The starting design is a 118-residue nanobody with no reliably predicted way of sitting on its target, a bacterial acylphosphatase. Every structure and binding outcome here is computed rather than measured.

Target sequence: MPCLHVIVHGRVQGVGFRYFARHEARQRRLTGWVRNRPDGTVEAAARGSAPDLEHWIAALRSGPPAARVDRIERDEREIAGADDEFAIVD

Starting nanobody: ELQLVESGGGLVQAGGSLTVSCAASGFTDNIYIEGWSRQAPGKERELVAYINYEGNRNYEDTVKGRFTISRDNAKNTLYLQMNSLKPEDTAMYYCARKEYGVSPSAYWGQGTQVTVSG

The two are predicted to dock like this:
């Protein structure tokens, strides 16, 4: 199944974004991970069907209530840890 | 100007119940997403419950079955009913919302403290 890597830009840390991303991924049975980066962005990797990944990205673009999502960088590639049950990591 | 004000926090014994409220003023009915998050001392803020753009109610696993999110449109108020409270639910509870039709802007309140003893 495809694997996506994303970098989410905006007001996305300190707003519950990682919990939101994990919840939305688990509802779609995606595997992978999400973390805060030191530069203020949120980084994630997810594996699943192409339709489920697109729905997940759409959810990330809206974000949780307190977030402002300005831009999502996305790239299809294999990433370590993407096959584990979706988790918040550091 | 849109303002969100949380209320209803307080001290409650474990196993007890509490409802927190989020009253909005200057608001429209163009809600895109709204919800509750919480932050305990020394911990990261976590999303607790939200109502998404389709109107579906979503809950973090540790509160599912115990907490209920709801909205009273006539009062322009979002609620979080918390039952079977545990000491680990102790936190500052924040509401937030995002609206359609203007650049997506998040609005949030100052929070209300919930403390669960025992």
């Amino acid at each position: 199944m495809p694997c996506l890597h994303v970098i989410v830009h905006g007001r996305v840390q300190g707003v519950g974004f990682r919990y939101f991303a994990r919840h939305e991924a688990r509802q779609r049975r995606l595997t992978g991970w999400v973390r805060n980066r030191p530069d203020g962005t949120v980084e994630a990797a997810a594996r699943g069907s192409a339709p489920d990944l697109e729905h997940w990205i759409a959810a990330l673009r809206s974000g949780p209530p307190a977030a402002r999502v300005d831009r999502i960088e996305r790239d299809e590639r294999e990433i370590a840890g993407a096959d584990d049950e979706f988790a918040i990591v550091d | 100007e849109l303002q969100l004000v949380e209320s209803g926090g307080g001290l409650v014994q474990a196993g007890g119940s509490l409802t927190v409220s989020c009253a909005a003023s200057g608001f429209t009915d163009n809600i895109y997403i709204e919800g509750w998050s919480r932050q305990a001392p020394g911990k990261e803020r976590e999303l607790v419950a939200y109502i998404n753009y389709e109107g579906n109610r979503n809950y973090e696993d540790t509160v599912k079955g115990r907490f209920t999110i709801s909205r009273d449109n006539a009062k322009n108020t979002l609620y979080l009913q918390m039952n079977s409270l545990k000491p680990e639910d102790t936190a500052m509870y924040y509401c937030a919302r995002k609206e359609y039709g203007v650049s997506p802007s998040a609005y949030w309140g100052q929070g209300t403290q919930v403390t669960v003893s025992g």

Residues are numbered sequentially along each chain, not by an antibody scheme. All replacements are in the nanobody, whose binding loops are CDR1, CDR2 and CDR3. Each candidate is made from, and compared with, the best design so far, called the working design.

## Candidate 1

What does Arg57Ile + Asn58Phe + Ala106Pro do? These CDR2 and CDR3 positions have no assignable contacts in the starting design.

Result: The set is predicted to improve binding and gives the new working design. Phe58 rests against target His23, which Ile57 grazes, while Pro106 lies against target Ala66, Ala67 and Arg68. An aromatic ring on the target's helix and a stiffer CDR3 may help settle the nanobody, though no replacement can be credited alone.

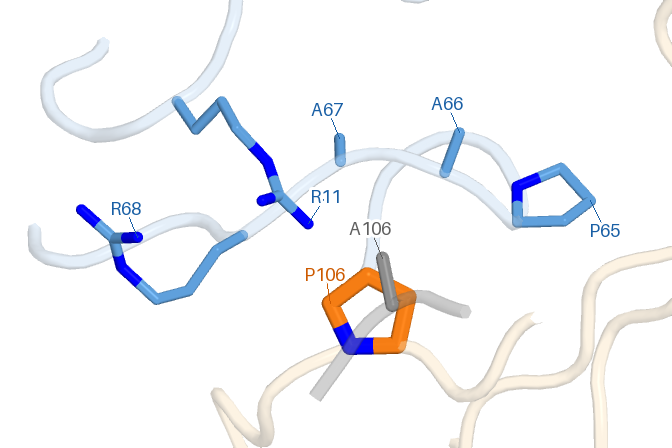
Ala106Pro, with the old side chain in gray, the new one in orange, and target residues including Ala66, Ala67 and Arg68 in blue. Here and below, any dashes link polar atoms that lie close in one sampled model; the text follows the consensus of the predictions, so the two can differ.

## Candidate 2

How does Ile33Val + Tyr100Ile fare? Ile33 in CDR1 leans on target Pro65, while Tyr100 in CDR3 has no consistent partner.

Result: The pair is predicted to impair binding and is dropped. The nanobody's placement becomes uncertain, perhaps partly because the shorter valine covers less of the surface around target Pro65.

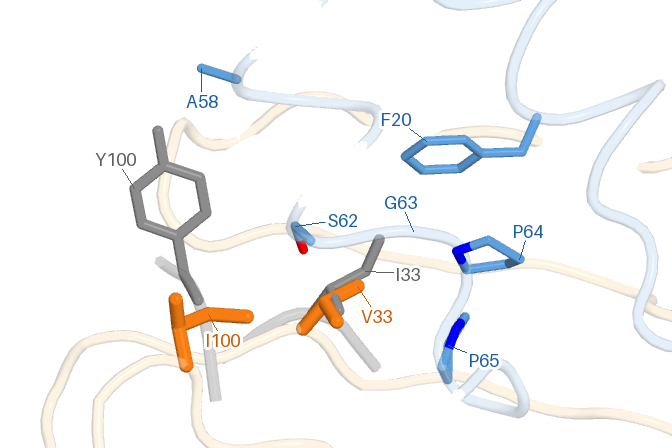
Ile33Val + Tyr100Ile, with target Phe20, Ser62, Pro64 and Pro65.

## Candidate 3

What follows from Gly35Val + Lys98Thr + Tyr100Asn? Gly35 brushes target Pro65, Lys98 hydrogen-bonds to the backbone of target Ser62, Pro64 and Ala67, and Tyr100 makes no lasting contact.

Result: Binding is predicted to be severely impaired, so the working design stays. No dependable pose emerges. Lysine's long side chain can bring its amine to several backbone carbonyls, a reach that threonine probably cannot match.

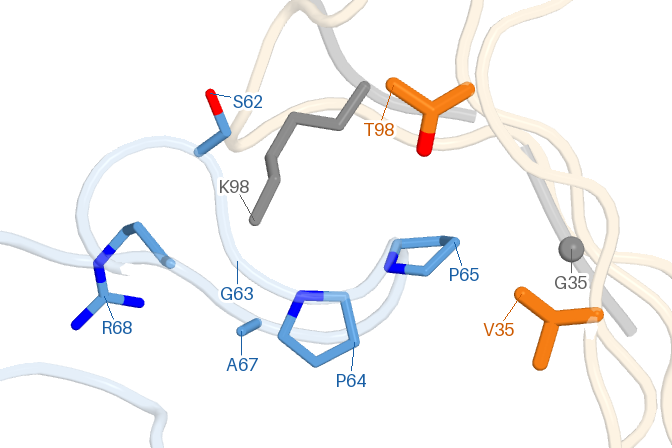
Lys98Thr + Gly35Val, with target Ser62, Pro64, Pro65 and Ala67.

## Candidate 4

What happens with Tyr50Gly + Tyr53Glu in CDR2? Tyr50 lies against target Phe20 and Pro65 and hydrogen-bonds to target Glu24, while Tyr53 rests on target Ser62.

Result: These replacements are predicted to impair binding greatly and are not kept. The complex loses its defined arrangement. Glycine removes both a ring suited to nonpolar neighbours and a hydroxyl suited to the acid, which plausibly contributes.

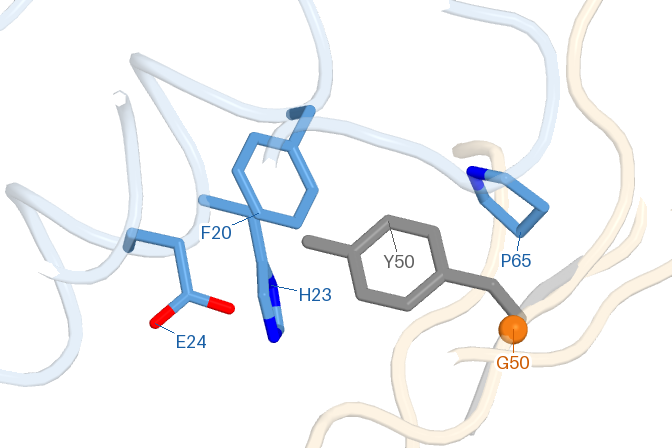
Tyr50Gly, with target Phe20, His23, Glu24 and Pro65.

## Candidate 5

What about Tyr50Arg + Lys98Ser + Ser105Asp? Tyr50 meets target Phe20, Glu24 and Pro65, Lys98 bonds to the target backbone, and Ser105 skims target Arg68.

Result: A large impairment of binding is predicted, and the candidate is set aside with no trustworthy pose. Arginine could in principle pair with target Glu24, but losing the tyrosine ring and the lysine's reach together may outweigh that.

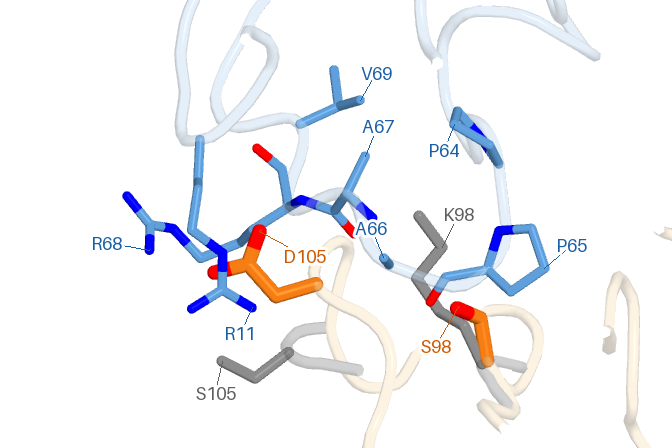
Lys98Ser + Ser105Asp laid onto the working design's pose, with target Pro64, Ala67 and Arg68.

## Candidate 6

How does Glu34Lys + Tyr50Asp compare? Glu34 just reaches target Pro65, and Tyr50 engages target Phe20, Glu24 and Pro65.

Result: The pair is predicted to impair binding sharply and is discarded. The nanobody cannot be placed with confidence. Aspartate lacks the ring and would put a negative charge near target Glu24, although the charge reversal at binder position 34 may also matter.

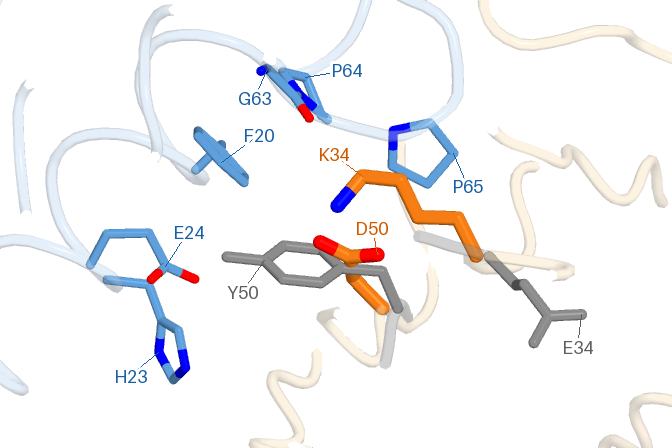
Tyr50Asp + Glu34Lys laid onto the working design's pose, with target Phe20, Glu24 and Pro65.

## Candidate 7

What does Ser103Gly + Pro104Ser do in CDR3? Ser103 lightly touches target Val69, and Pro104 grazes target Ala67 and Arg68.

Result: This candidate is predicted to improve binding and becomes the working design. Gly103 forms a backbone-to-backbone hydrogen bond with target Val69, and Ser104 keeps the light contacts. Binder Val102 now settles against target Arg61 and Asp70, while binder Ala96 and Pro106 lose their packing against target Pro65 and Ala67, respectively. A more flexible loop may line up better along the target's strand.

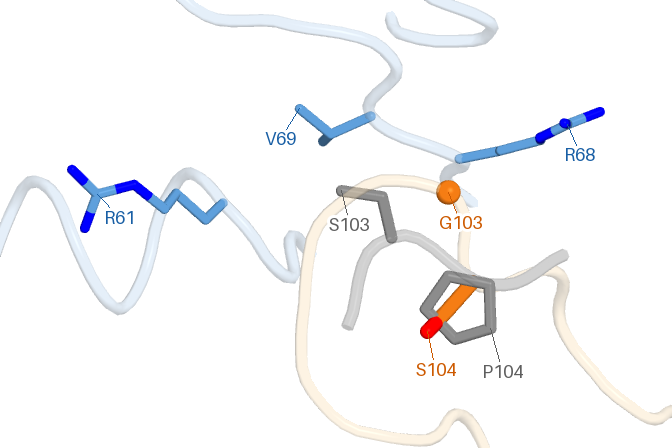
Ser103Gly + Pro104Ser, with target Arg61, Arg68 and Val69.

## Candidate 8

What comes of Gly35Ile + Asn56Ser + Pro106Gln? Gly35 brushes target Pro65, Asn56 hydrogen-bonds to target His23, Glu24 and Gln27, and Pro106 sits on target Ala66.

Result: Predicted binding is heavily impaired, and the working design stands. With no reliable pose, the cause is open: isoleucine may crowd a tight spot, serine may bridge less of the helix, or glutamine may loosen CDR3.

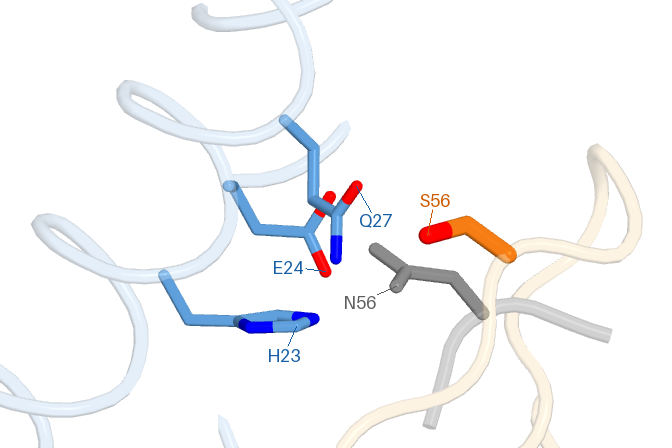
Asn56Ser, with target His23, Glu24 and Gln27.

## Candidate 9

How does Asn30Gly + Asn52Thr + Val102Tyr turn out? Asn30 has no regular contact, Asn52 skims target Glu24, and Val102 lies against target Arg61 and Asp70.

Result: Together they are predicted to improve binding, and all three are carried forward. Tyr102 spreads across target Arg61, Val69, Asp70, Arg71 and Ile72, while contacts at binder positions 30 and 52 are unchanged. Binder Tyr100 takes over from binder Tyr32 against target Ser62, and Lys98 loses a backbone bond to target Gly63. The ring's broader coverage is a likely contributor, though this candidate does not isolate it.

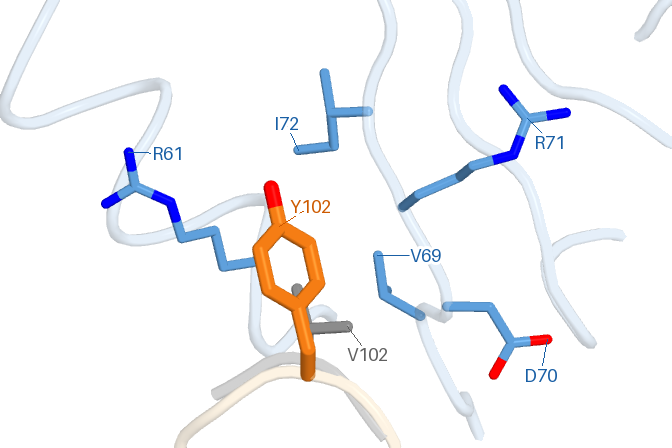
Val102Tyr, with target Arg61 and Val69 through Ile72.

## Candidate 10

What is the effect of Ile33Lys + Tyr100His + Tyr102Gln? Ile33 nestles against target Phe20, Pro64 and Pro65, Tyr100 rests on target Ser62, and Tyr102 covers target Arg61 and Val69 through Ile72.

Result: The set is predicted to impair binding greatly and is dropped. Lys33 hydrogen-bonds to target Ser62 and Gly63 but leaves Phe20, and His100 only grazes Ser62. Gln102 bonds to the backbone of target Asp70 but gives up Arg71 and Ile72. CDR2 also loses hydrogen bonds to target His23 and Glu24. The new polar contacts apparently cannot repay these losses.

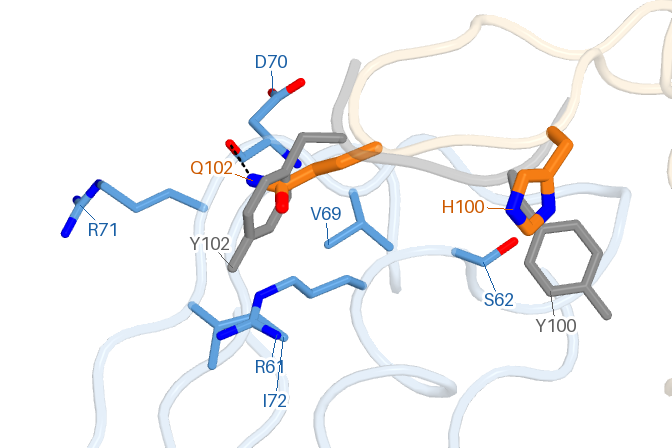
Tyr102Gln + Tyr100His, with target Arg61, Ser62 and Val69 through Ile72.

## Candidate 11

Where does Tyr102Val + Gly103Asn + Ser104Ala lead? Tyr102 spans target Arg61 and the nearby strand, Gly103 bonds to target Val69, and Ser104 brushes target Ala67 and Arg68.

Result: Binding is predicted to be much impaired, so nothing is kept. Val102 only skims target Arg61 and Ser62, Asn103 touches target Val69 without the backbone bond, and Ala104 retains the faint contacts. Binder Gly101 loses its bond to target Ser62, and Lys98 its packing against target Ala67. CDR3 seems to sit less snugly overall.

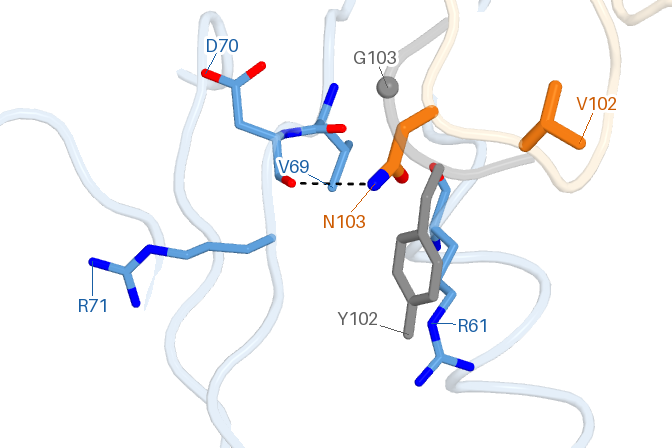
Tyr102Val + Gly103Asn, with the earlier binder laid onto the new pose beside target Arg61, Val69, Asp70 and Arg71.

## Candidate 12

What happens with Gly35Arg + Tyr102Trp? Gly35 just reaches target Pro65, while Tyr102 lies over target Arg61 and Val69 through Ile72.

Result: The pair is predicted to impair binding severely and is not adopted. No clear pose remains. Arginine may be too bulky for the glycine's place, so whether tryptophan alone would be tolerated is unresolved.

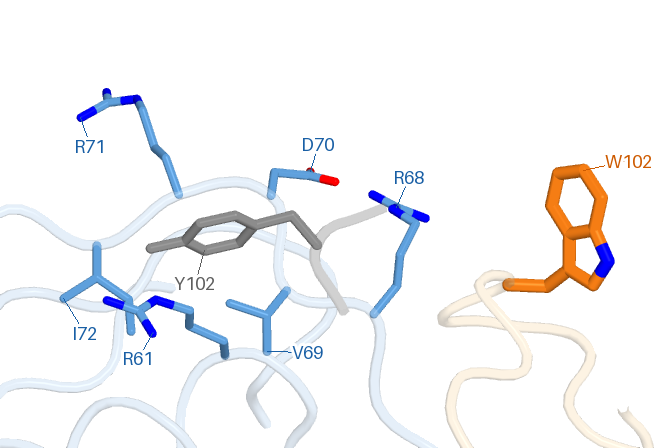
Tyr102Trp laid onto the working design's pose, with target Arg61 and Arg68 through Ile72.

## Candidate 13

How does Gly103Glu + Ser104Leu + Pro106Val fare? Gly103 pairs with the backbone of target Val69, Ser104 grazes target Ala67 and Arg68, and Pro106 rests on target Ala66.

Result: A large impairment of binding is predicted, leaving the working design in place. The candidate has no settled position on the target. Larger side chains and the loss of proline may reshape CDR3, and glutamate could be repelled by target Asp70.

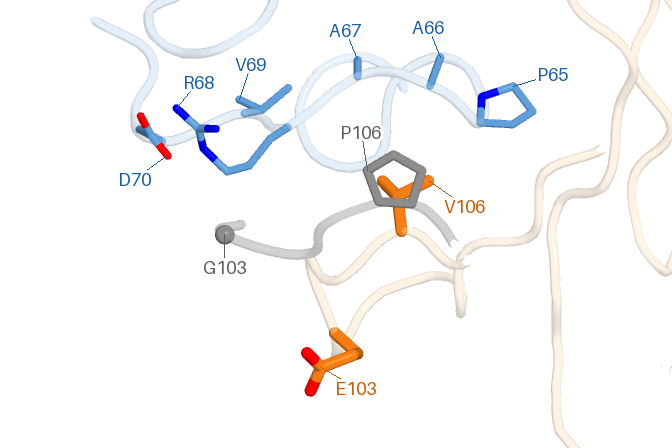
Pro106Val + Gly103Glu, with target Pro65 through Asp70.

## Candidate 14

What about Tyr50His + Gly103Arg + Pro106Ala? Tyr50 contacts target Phe20, Glu24 and Pro65, Gly103 bonds to target Val69, and Pro106 meets target Ala66.

Result: These replacements are predicted to impair binding strongly and are discarded. The pose is too uncertain for contacts to explain why. Histidine may fill the tyrosine's space poorly, but either CDR3 change could also be responsible.

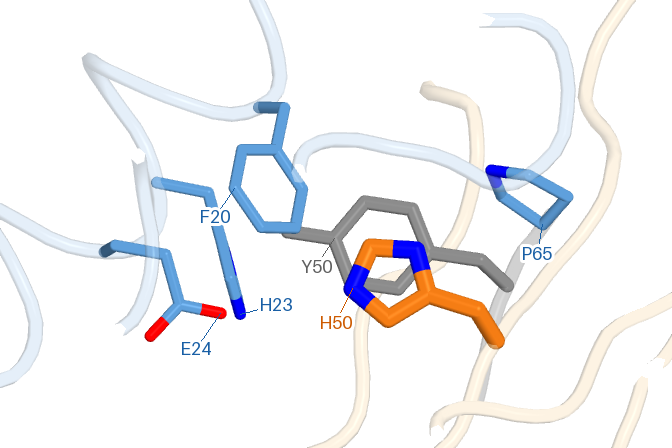
Tyr50His, with target Phe20, His23, Glu24 and Pro65.

## Candidate 15

What does Asn56Ser + Tyr102Pro + Gly103Ser do? Asn56 hydrogen-bonds to target His23 and Glu24 and leans on Gln27, Tyr102 covers target Arg61 and the strand, and Gly103 bonds to target Val69.

Result: Predicted binding is greatly impaired, and the candidate is dropped. Ser56 bonds only to target Glu24, and Pro102 merely brushes target Arg61, Val69 and Asp70. Ser103 keeps the backbone bond and adds a hydrogen bond to target Asp70. Glycine is thus not essential for that pairing, and the losses at binder positions 56 and 102 are likelier causes.

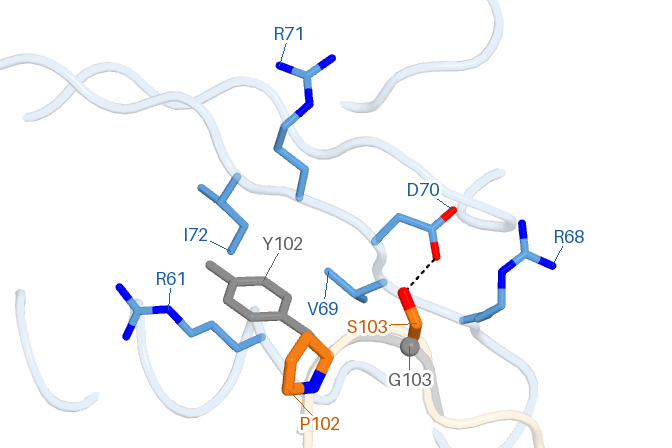
Tyr102Pro + Gly103Ser, with target Arg61 and Arg68 through Ile72.

## Candidate 16

How does Ile33Val + Tyr102Ala + Gly103Ser compare? Ile33 touches target Phe20, Pro64 and Pro65, Tyr102 spans target Arg61 and the strand, and Gly103 bonds to target Val69.

Result: The set is predicted to impair binding sharply and is not kept. Val33 retains only target Pro65, Ala102 skims target Arg61 and Ser62, and Ser103 grazes target Arg61 and Val69 without the backbone bond. Binder Lys98 also loses its packing against target Ala67. The smaller side chains at 33 and 102 probably leave both patches poorly covered.

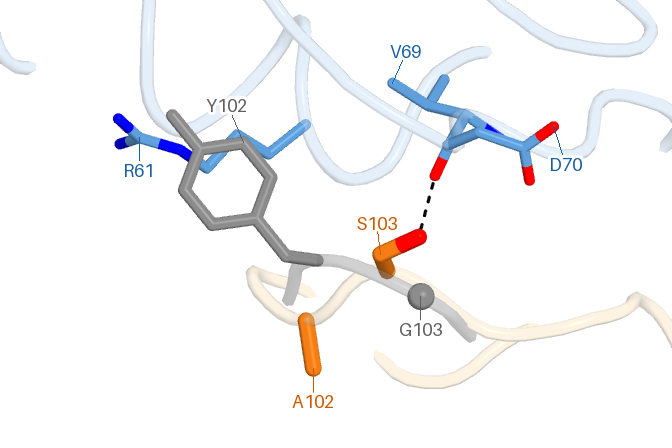
Tyr102Ala + Gly103Ser, with the earlier binder laid onto the new pose beside target Arg61, Val69 and Asp70.

## What the target wants

The best design is candidate 9, which carries Asn30Gly + Asn52Thr + Arg57Ile + Asn58Phe + Val102Tyr + Ser103Gly + Pro104Ser + Ala106Pro. It has a confidently modelled interface and is predicted to bind far better than the start.

Final nanobody: ELQLVESGGGLVQAGGSLTVSCAASGFTDGIYIEGWSRQAPGKERELVAYITYEGNIFYEDTVKGRFTISRDNAKNTLYLQMNSLKPEDTAMYYCARKEYGYGSSPYWGQGTQVTVSG

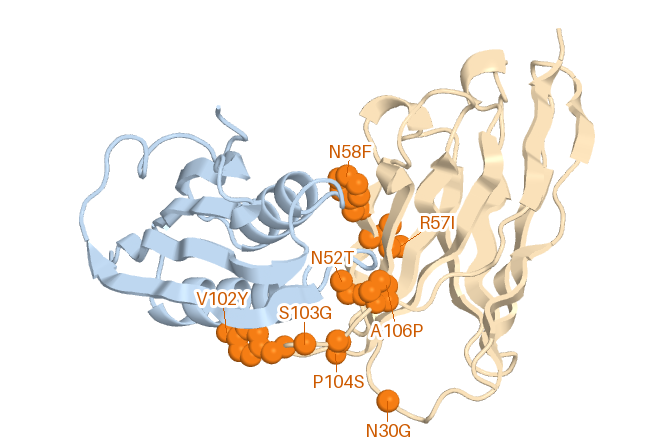
The whole final complex, with the target in pale blue, the binder in pale orange, and side chains that differ from the start as orange spheres.

Along the target helix from Tyr19 to Gln27, the predictions favor aromatic packing combined with hydrogen bonds. Binder Tyr50 covers target Phe20 and Pro65 while bonding to Glu24, and binder Phe58 lies on target Tyr19 and His23. The binder's Asn56 and Ile57 backbone supply further polar links.

Around the target loop from Gly63 to Ala67, they favor nonpolar contacts from binder Ile33, Pro106 and framework Trp108, with a long hydrogen-bond donor, Lys98, reaching the target backbone. On the adjoining strand, they favor a broad tyrosine ring at binder position 102 and a small residue at 103, best represented by glycine, that pairs with the backbone of target Val69.

The predictions argue against bulk at binder position 35, replacing Tyr50, shortening Asn56 or Lys98, shrinking or charging Ile33, and trading Tyr102 for a smaller side chain. Because every candidate combines replacements, these preferences are inferences from the overall pattern.